Designing a nanobody against Vibrionaceae adenosylmethionine decarboxylase

A surface that mixes charged and amide side chains with a few hydrophobic ones poses a chemical problem: a binder gains by covering the nonpolar parts, but must compensate each polar group that it takes away from water. This site on adenosylmethionine decarboxylase from Vibrionaceae was such a surface, spread over helix, loop and strand. All structures and binding outcomes here were predicted by computation, and none came from an experiment.

Target sequence, possibly one domain of the enzyme: MDSRGYHYLIDIKTESPHLNNEKALKDNFNDILNESEFNVVGFLDKKFEGGGGGVTGVFLLSESHLSYHTYPENNYISIDLYTCGKEPKNEDLNKIKIAFSPIEKINISRVERGINGTETKTS

Starting nanobody: QLQLVESGGGLVQAGGSLRLSCTASGSTDWMGWFRQGPGKEREFVAYIDVSDGITYYADSVKGRFTISRDNAKNTLYLQMNSLKSEDTAVYYCAALVKEGETSKFVWGKGTRVTVSS

Numbering is sequential along each chain and follows no antibody scheme. Each variant was made from the template, the best design up to that point. The starting nanobody had no reliably predicted position on the target.

1. Aspartate in place of Glu99, in the binder's third variable loop (CDR3), left predicted affinity about the same. The mutation shortened the side chain while keeping its charge, and Asp99 made no consistent contact with the target. The starting design remained the template.

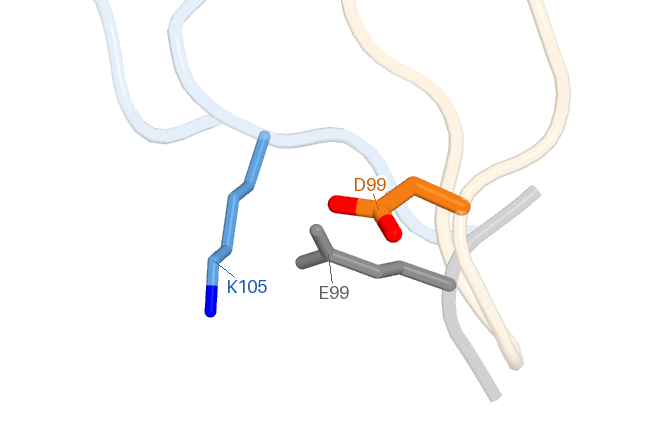
Aspartate in place of Glu99 with target Lys105; close-ups show the old side chain in gray, the new in orange and target residues in blue. Each close-up shows one of several predicted models, with close polar atoms joined by dashes; the discussion ignores those that don't recur across predictions.

2. With serine in place of Glu101, also in CDR3, the nanobody was about as likely to bind, by the model. Neither version could be placed with confidence, so there were no contacts to compare. The mutation was dropped.

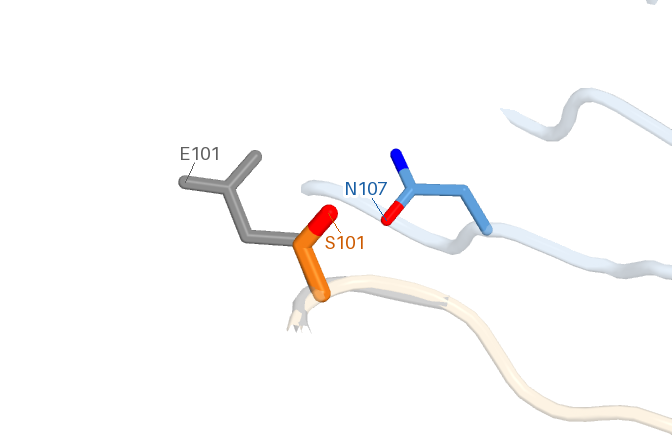
Serine in place of Glu101, shown with target Asn107.

3. Serine in place of Lys104 in CDR3 made the modelled interaction stronger. The complex now had a defined arrangement, in which Ser104 hydrogen-bonded to the backbone of target Glu104, a strand residue. A short hydroxyl side chain suits an exposed peptide group, and this bond may have helped to locate the loop. This variant became the template.

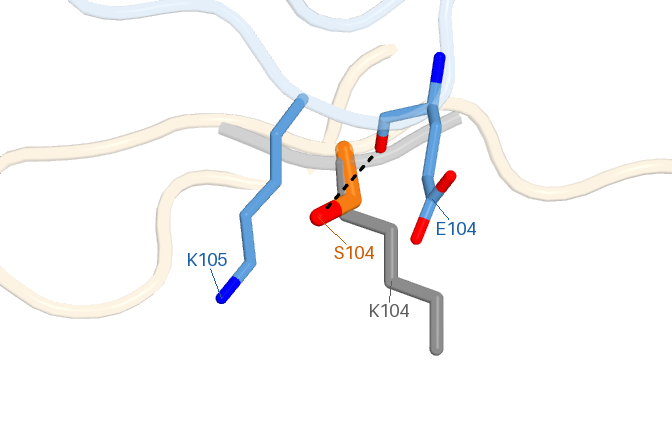
Serine in place of Lys104, shown with target Glu104 and Lys105.

4. Predicted affinity decreased sharply with phenylalanine in place of Asp52 in CDR2. Aspartate had only grazed Asn90 in the target helix, yet with phenylalanine the placement of the whole nanobody became uncertain. So slight a contact hardly explained the loss, though a large nonpolar ring may have suited this polar end of the helix poorly. Asp52 was retained.

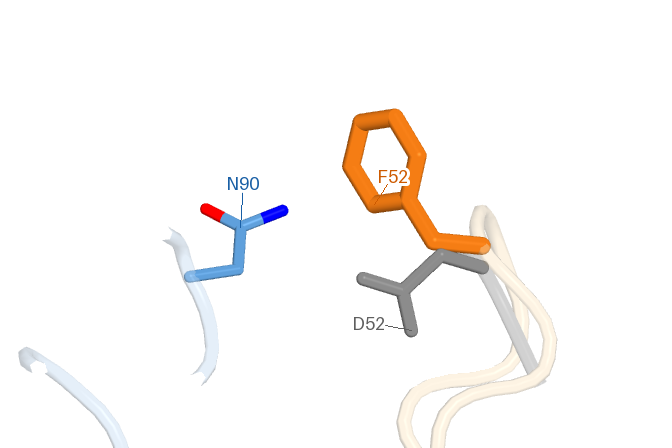
Phenylalanine in place of Asp52, shown with target Asn90.

5. Arginine in place of Ser104 left the modelled interaction essentially unchanged. The hydrogen bond to the target backbone gave way to glancing contacts with target Ile103 and Glu104. Since arginine is long and positive like lysine, serine's earlier advantage could not be put down simply to small size, neutrality or that bond. The template kept serine.

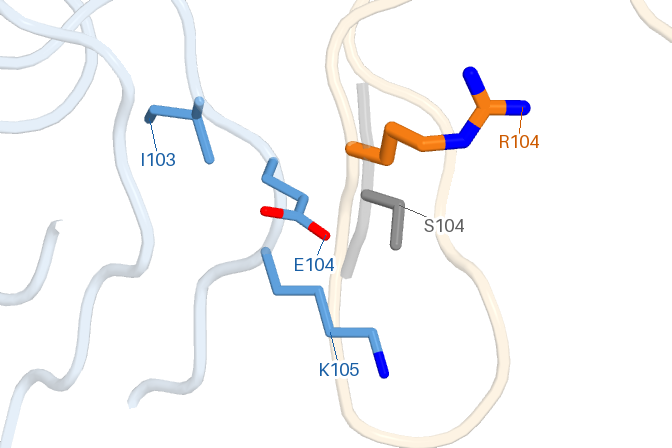
Arginine in place of Ser104, shown with target Ile103, Glu104 and Lys105.

6. The variant with aspartate in place of Ser103 in CDR3 was expected to bind about as well as the template. Both residues formed a backbone-to-backbone hydrogen bond with target Ile106, the kind that joins neighbouring strands and uses no side-chain atoms. Elsewhere, binder Trp30 gained a hydrogen bond to target Asn94, without net benefit. Ser103 stayed.

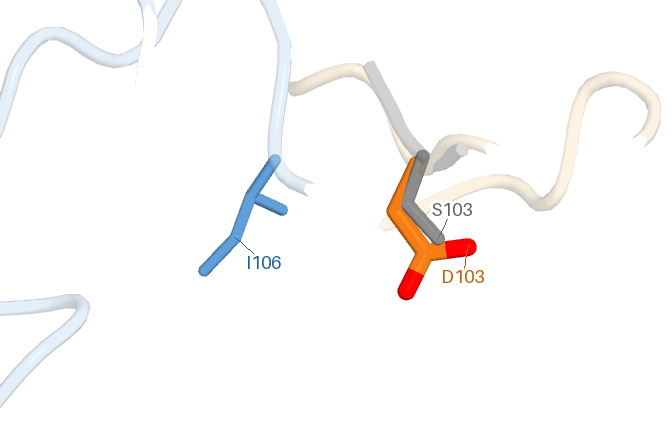
Aspartate in place of Ser103, shown with target Ile106.

7. Glycine in place of Ser104 made the nanobody far less likely to bind, by the model. Serine had bonded to the backbone of target Glu104, whereas the glycine variant had no dependable binding geometry. Arginine had managed without that bond, so glycine's added flexibility was a more plausible cause, although it would not explain lysine's poor showing. The mutation was discarded.

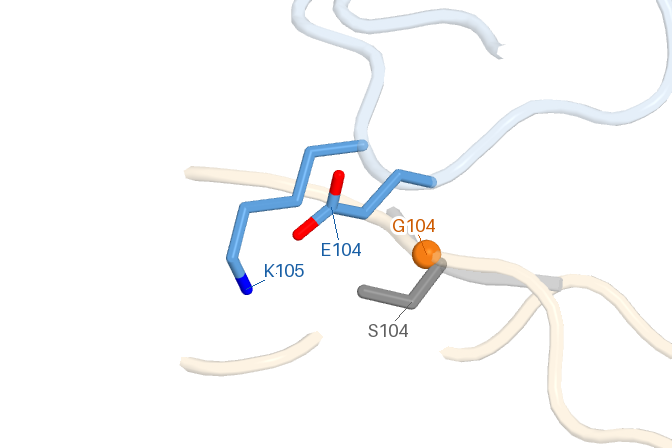
Glycine in place of Ser104, shown with target Glu104 and Lys105.

8. Predicted affinity held steady with serine in place of Thr102 in CDR3. Threonine had brushed target Lys105, Ile106 and Asn107; serine, smaller by a methyl group, rested against Lys105. Binder Ile54 also came to lie against target Glu91. These closer contacts brought no clear advantage, and the template was unchanged.

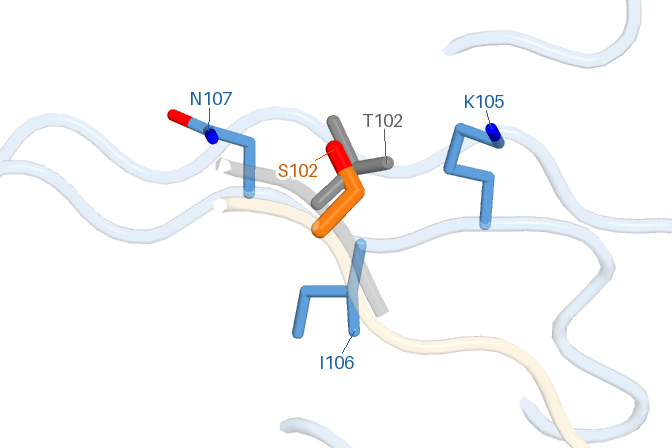
Serine in place of Thr102, shown with target Lys105, Ile106 and Asn107.

9. With tryptophan in place of Ser103, the modelled interaction became much weaker. Serine had paired its backbone with that of target Ile106, but the new variant could not be positioned reliably. Such pairing needs a close approach, which serine and aspartate allowed and the bulky indole may have obstructed. Serine was kept.

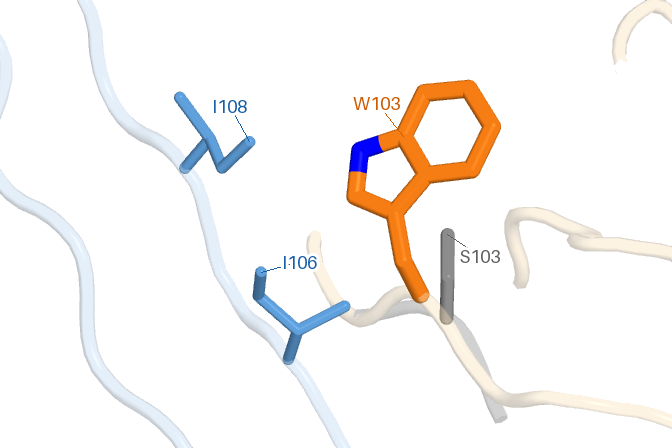
Tryptophan in place of Ser103, shown with target Ile106 and Ile108.

10. Phenylalanine in place of Trp30 in CDR1 increased predicted affinity. Tryptophan had only skimmed target Asn94 and Ile98, while phenylalanine packed against both and against Lys97, suggesting that the smaller ring fitted the helix better. Binder Phe34 also gained packing with target Pro102, binder Ile54 with target Glu91, and binder Asp49 formed a hydrogen bond to target Asn90, although binder Tyr47 lost its packing with target Asn94. The benefit may therefore have included a wider settling of the interface. This variant, carrying Phe30 and Ser104, became the template.

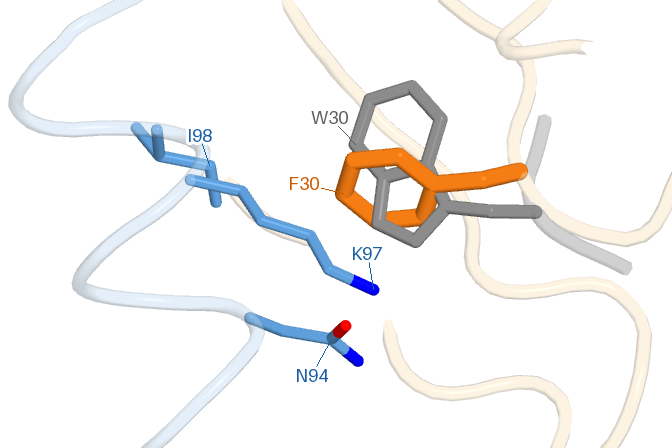
Phenylalanine in place of Trp30, shown with target Asn94, Lys97 and Ile98.

11. A weaker binder was expected with threonine in place of Ile54 in CDR2. Isoleucine had packed against target Glu91, which threonine scarcely reached, and binder Phe30 lost its packing with target Lys97. Glutamate has a hydrocarbon stem beneath its charge, and the larger, nonpolar isoleucine probably covered it better. Ile54 remained.

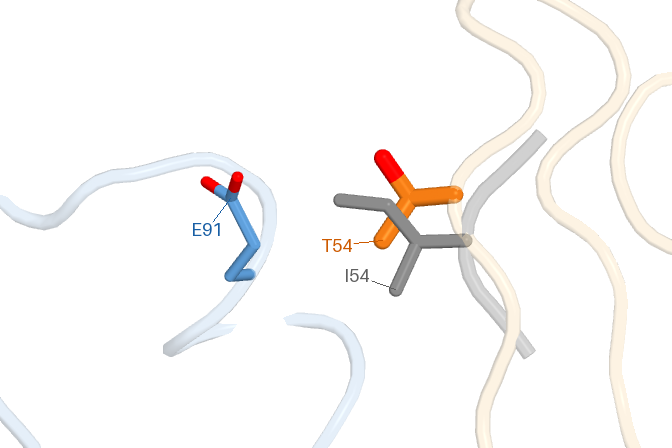
Threonine in place of Ile54, shown with target Glu91.

12. Leucine in place of Ser103 decreased predicted affinity. It preserved the backbone bond to target Ile106 and added packing against that residue, but binder Phe30 no longer rested on target Lys97. Taken with the tryptophan result, this suggested that bulk here disturbed the fit elsewhere, outweighing a new local contact. The mutation was not carried forward.

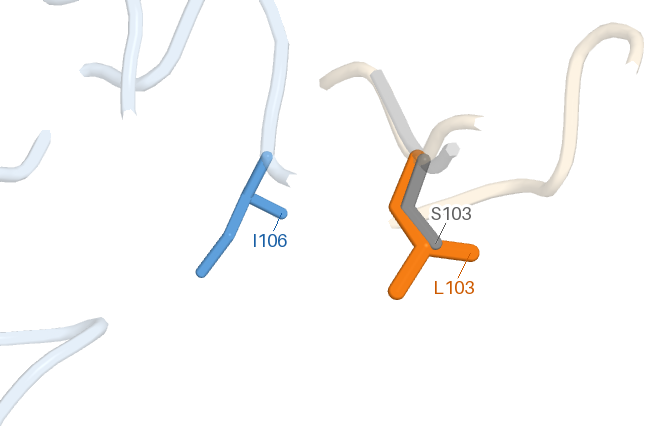
Leucine in place of Ser103, shown with target Ile106.

13. The modelled interaction became much stronger with glutamine in place of Phe105 in CDR3. The ring had lain against Pro102 and Ile103 in the target loop; glutamine instead made a backbone-to-backbone hydrogen bond with target Glu104. Binder Thr102 gained packing against target Lys105, while binder Leu96 lost its packing against target Ile106. Because the new bond used main-chain atoms, replacing the ring may have helped by letting CDR3 pair further along the target strand. This variant became the template.

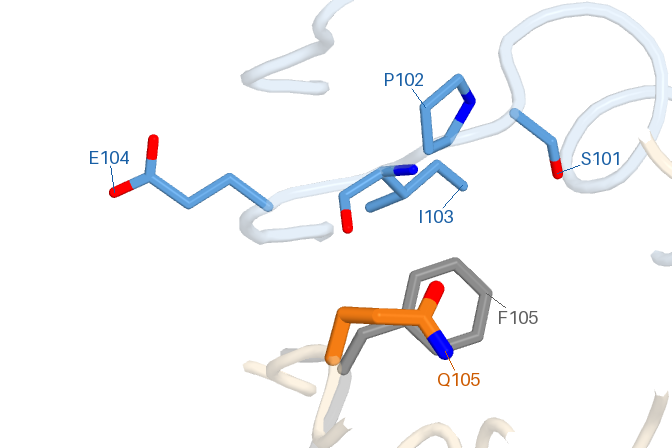
Glutamine in place of Phe105, shown with target Ser101, Pro102, Ile103 and Glu104.

14. Leucine in place of Glu101 left the nanobody about equally likely to bind, by the model. Glutamate's backbone had hydrogen-bonded to target Asn107, and leucine's bonded to the backbone of target Ile108. Both worked through the main chain, which may explain why such different side chains fared alike. The template kept Glu101.

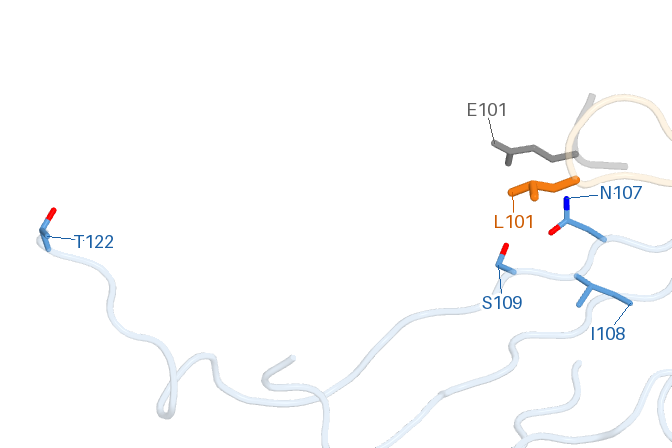
Leucine in place of Glu101, shown with target Asn107, Ile108, Ser109 and Thr122.

15. Tryptophan in place of Tyr56, at the end of CDR2, was expected to give a far weaker binder. Tyrosine had hydrogen-bonded to target Asn94 and packed against Asn94 and Ile98. Tryptophan kept the packing and reached target Glu91, but lost the hydrogen bond, and binder Ile54 ceased to pack against Glu91. The larger ring may have both sacrificed a polar anchor and crowded its neighbour. Tyr56 was retained.

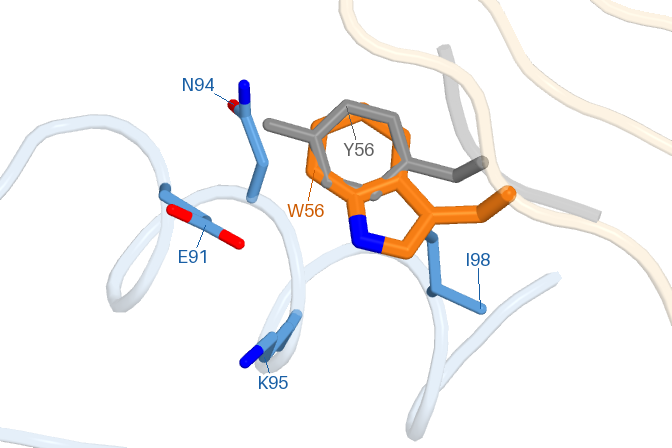
Tryptophan in place of Tyr56, shown with target Glu91, Asn94, Lys95 and Ile98.

16. Predicted affinity decreased with glutamine in place of Tyr56. Glutamine lay against target Lys95, giving up tyrosine's contacts with Asn94 and Ile98. Binder Phe30 and Phe34 lost packing with target Lys97 and Pro102, respectively, and binder Asp49 lost its bond to target Asn90. New contacts from binder Tyr47, Thr102 and Ser104 to target Asn94, Asn107 and Glu104, respectively, did not compensate. Both replacements suggested that this position favored tyrosine's combination of ring and hydroxyl, and the template stood.

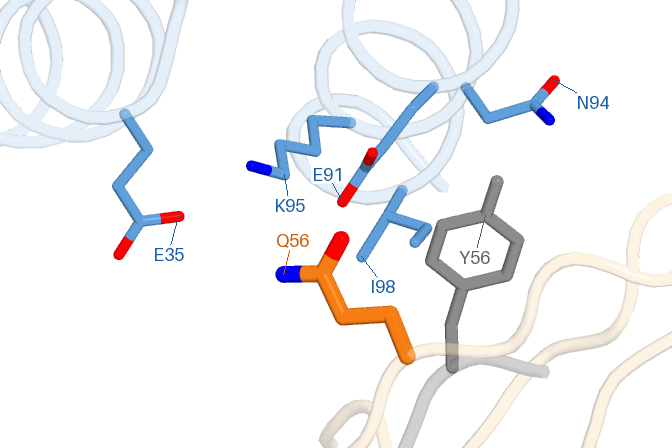
Glutamine in place of Tyr56, shown with target Glu35, Glu91, Asn94, Lys95 and Ile98.

The best design overall was variant 13, with phenylalanine in place of Trp30, serine in place of Lys104 and glutamine in place of Phe105. Its interface was confidently modelled, and it was expected to be a far stronger binder than the starting nanobody.

Final sequence: QLQLVESGGGLVQAGGSLRLSCTASGSTDFMGWFRQGPGKEREFVAYIDVSDGITYYADSVKGRFTISRDNAKNTLYLQMNSLKSEDTAVYYCAALVKEGETSSQVWGKGTRVTVSS

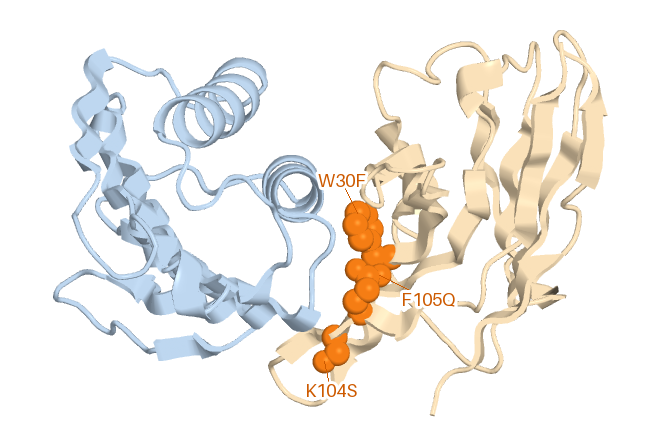
The final complex, with the target pale blue, the binder pale orange and side chains that differ from the start as orange spheres.

Along the target helix, the predictions favored well-fitted rings supported by hydrogen bonds. Binder Phe30 and Tyr56 both covered target Asn94 and Ile98, and each did better than tryptophan. Nonpolar Ile54 was preferred to threonine against target Glu91, and Asp52 to phenylalanine, despite lying near that glutamate's like charge. Several untested binder residues completed the interface: Asp49 bonded to target Asn90 and Asn94, Phe44 and Tyr47 met target Ile98, and Phe34 and Trp107 covered target Pro102.

Along the target strand, the predictions favored backbone hydrogen bonds from binder positions 101, 103 and 105. That went with a small polar residue at 103 and glutamine over phenylalanine at 105, while 101 accepted glutamate or leucine. Serine or arginine served at 104, for reasons the contacts left unclear. By the model, the choices to avoid were bulky hydrophobic side chains at 103, glycine or lysine at 104, phenylalanine at 52 and 105, and oversized rings facing the helix.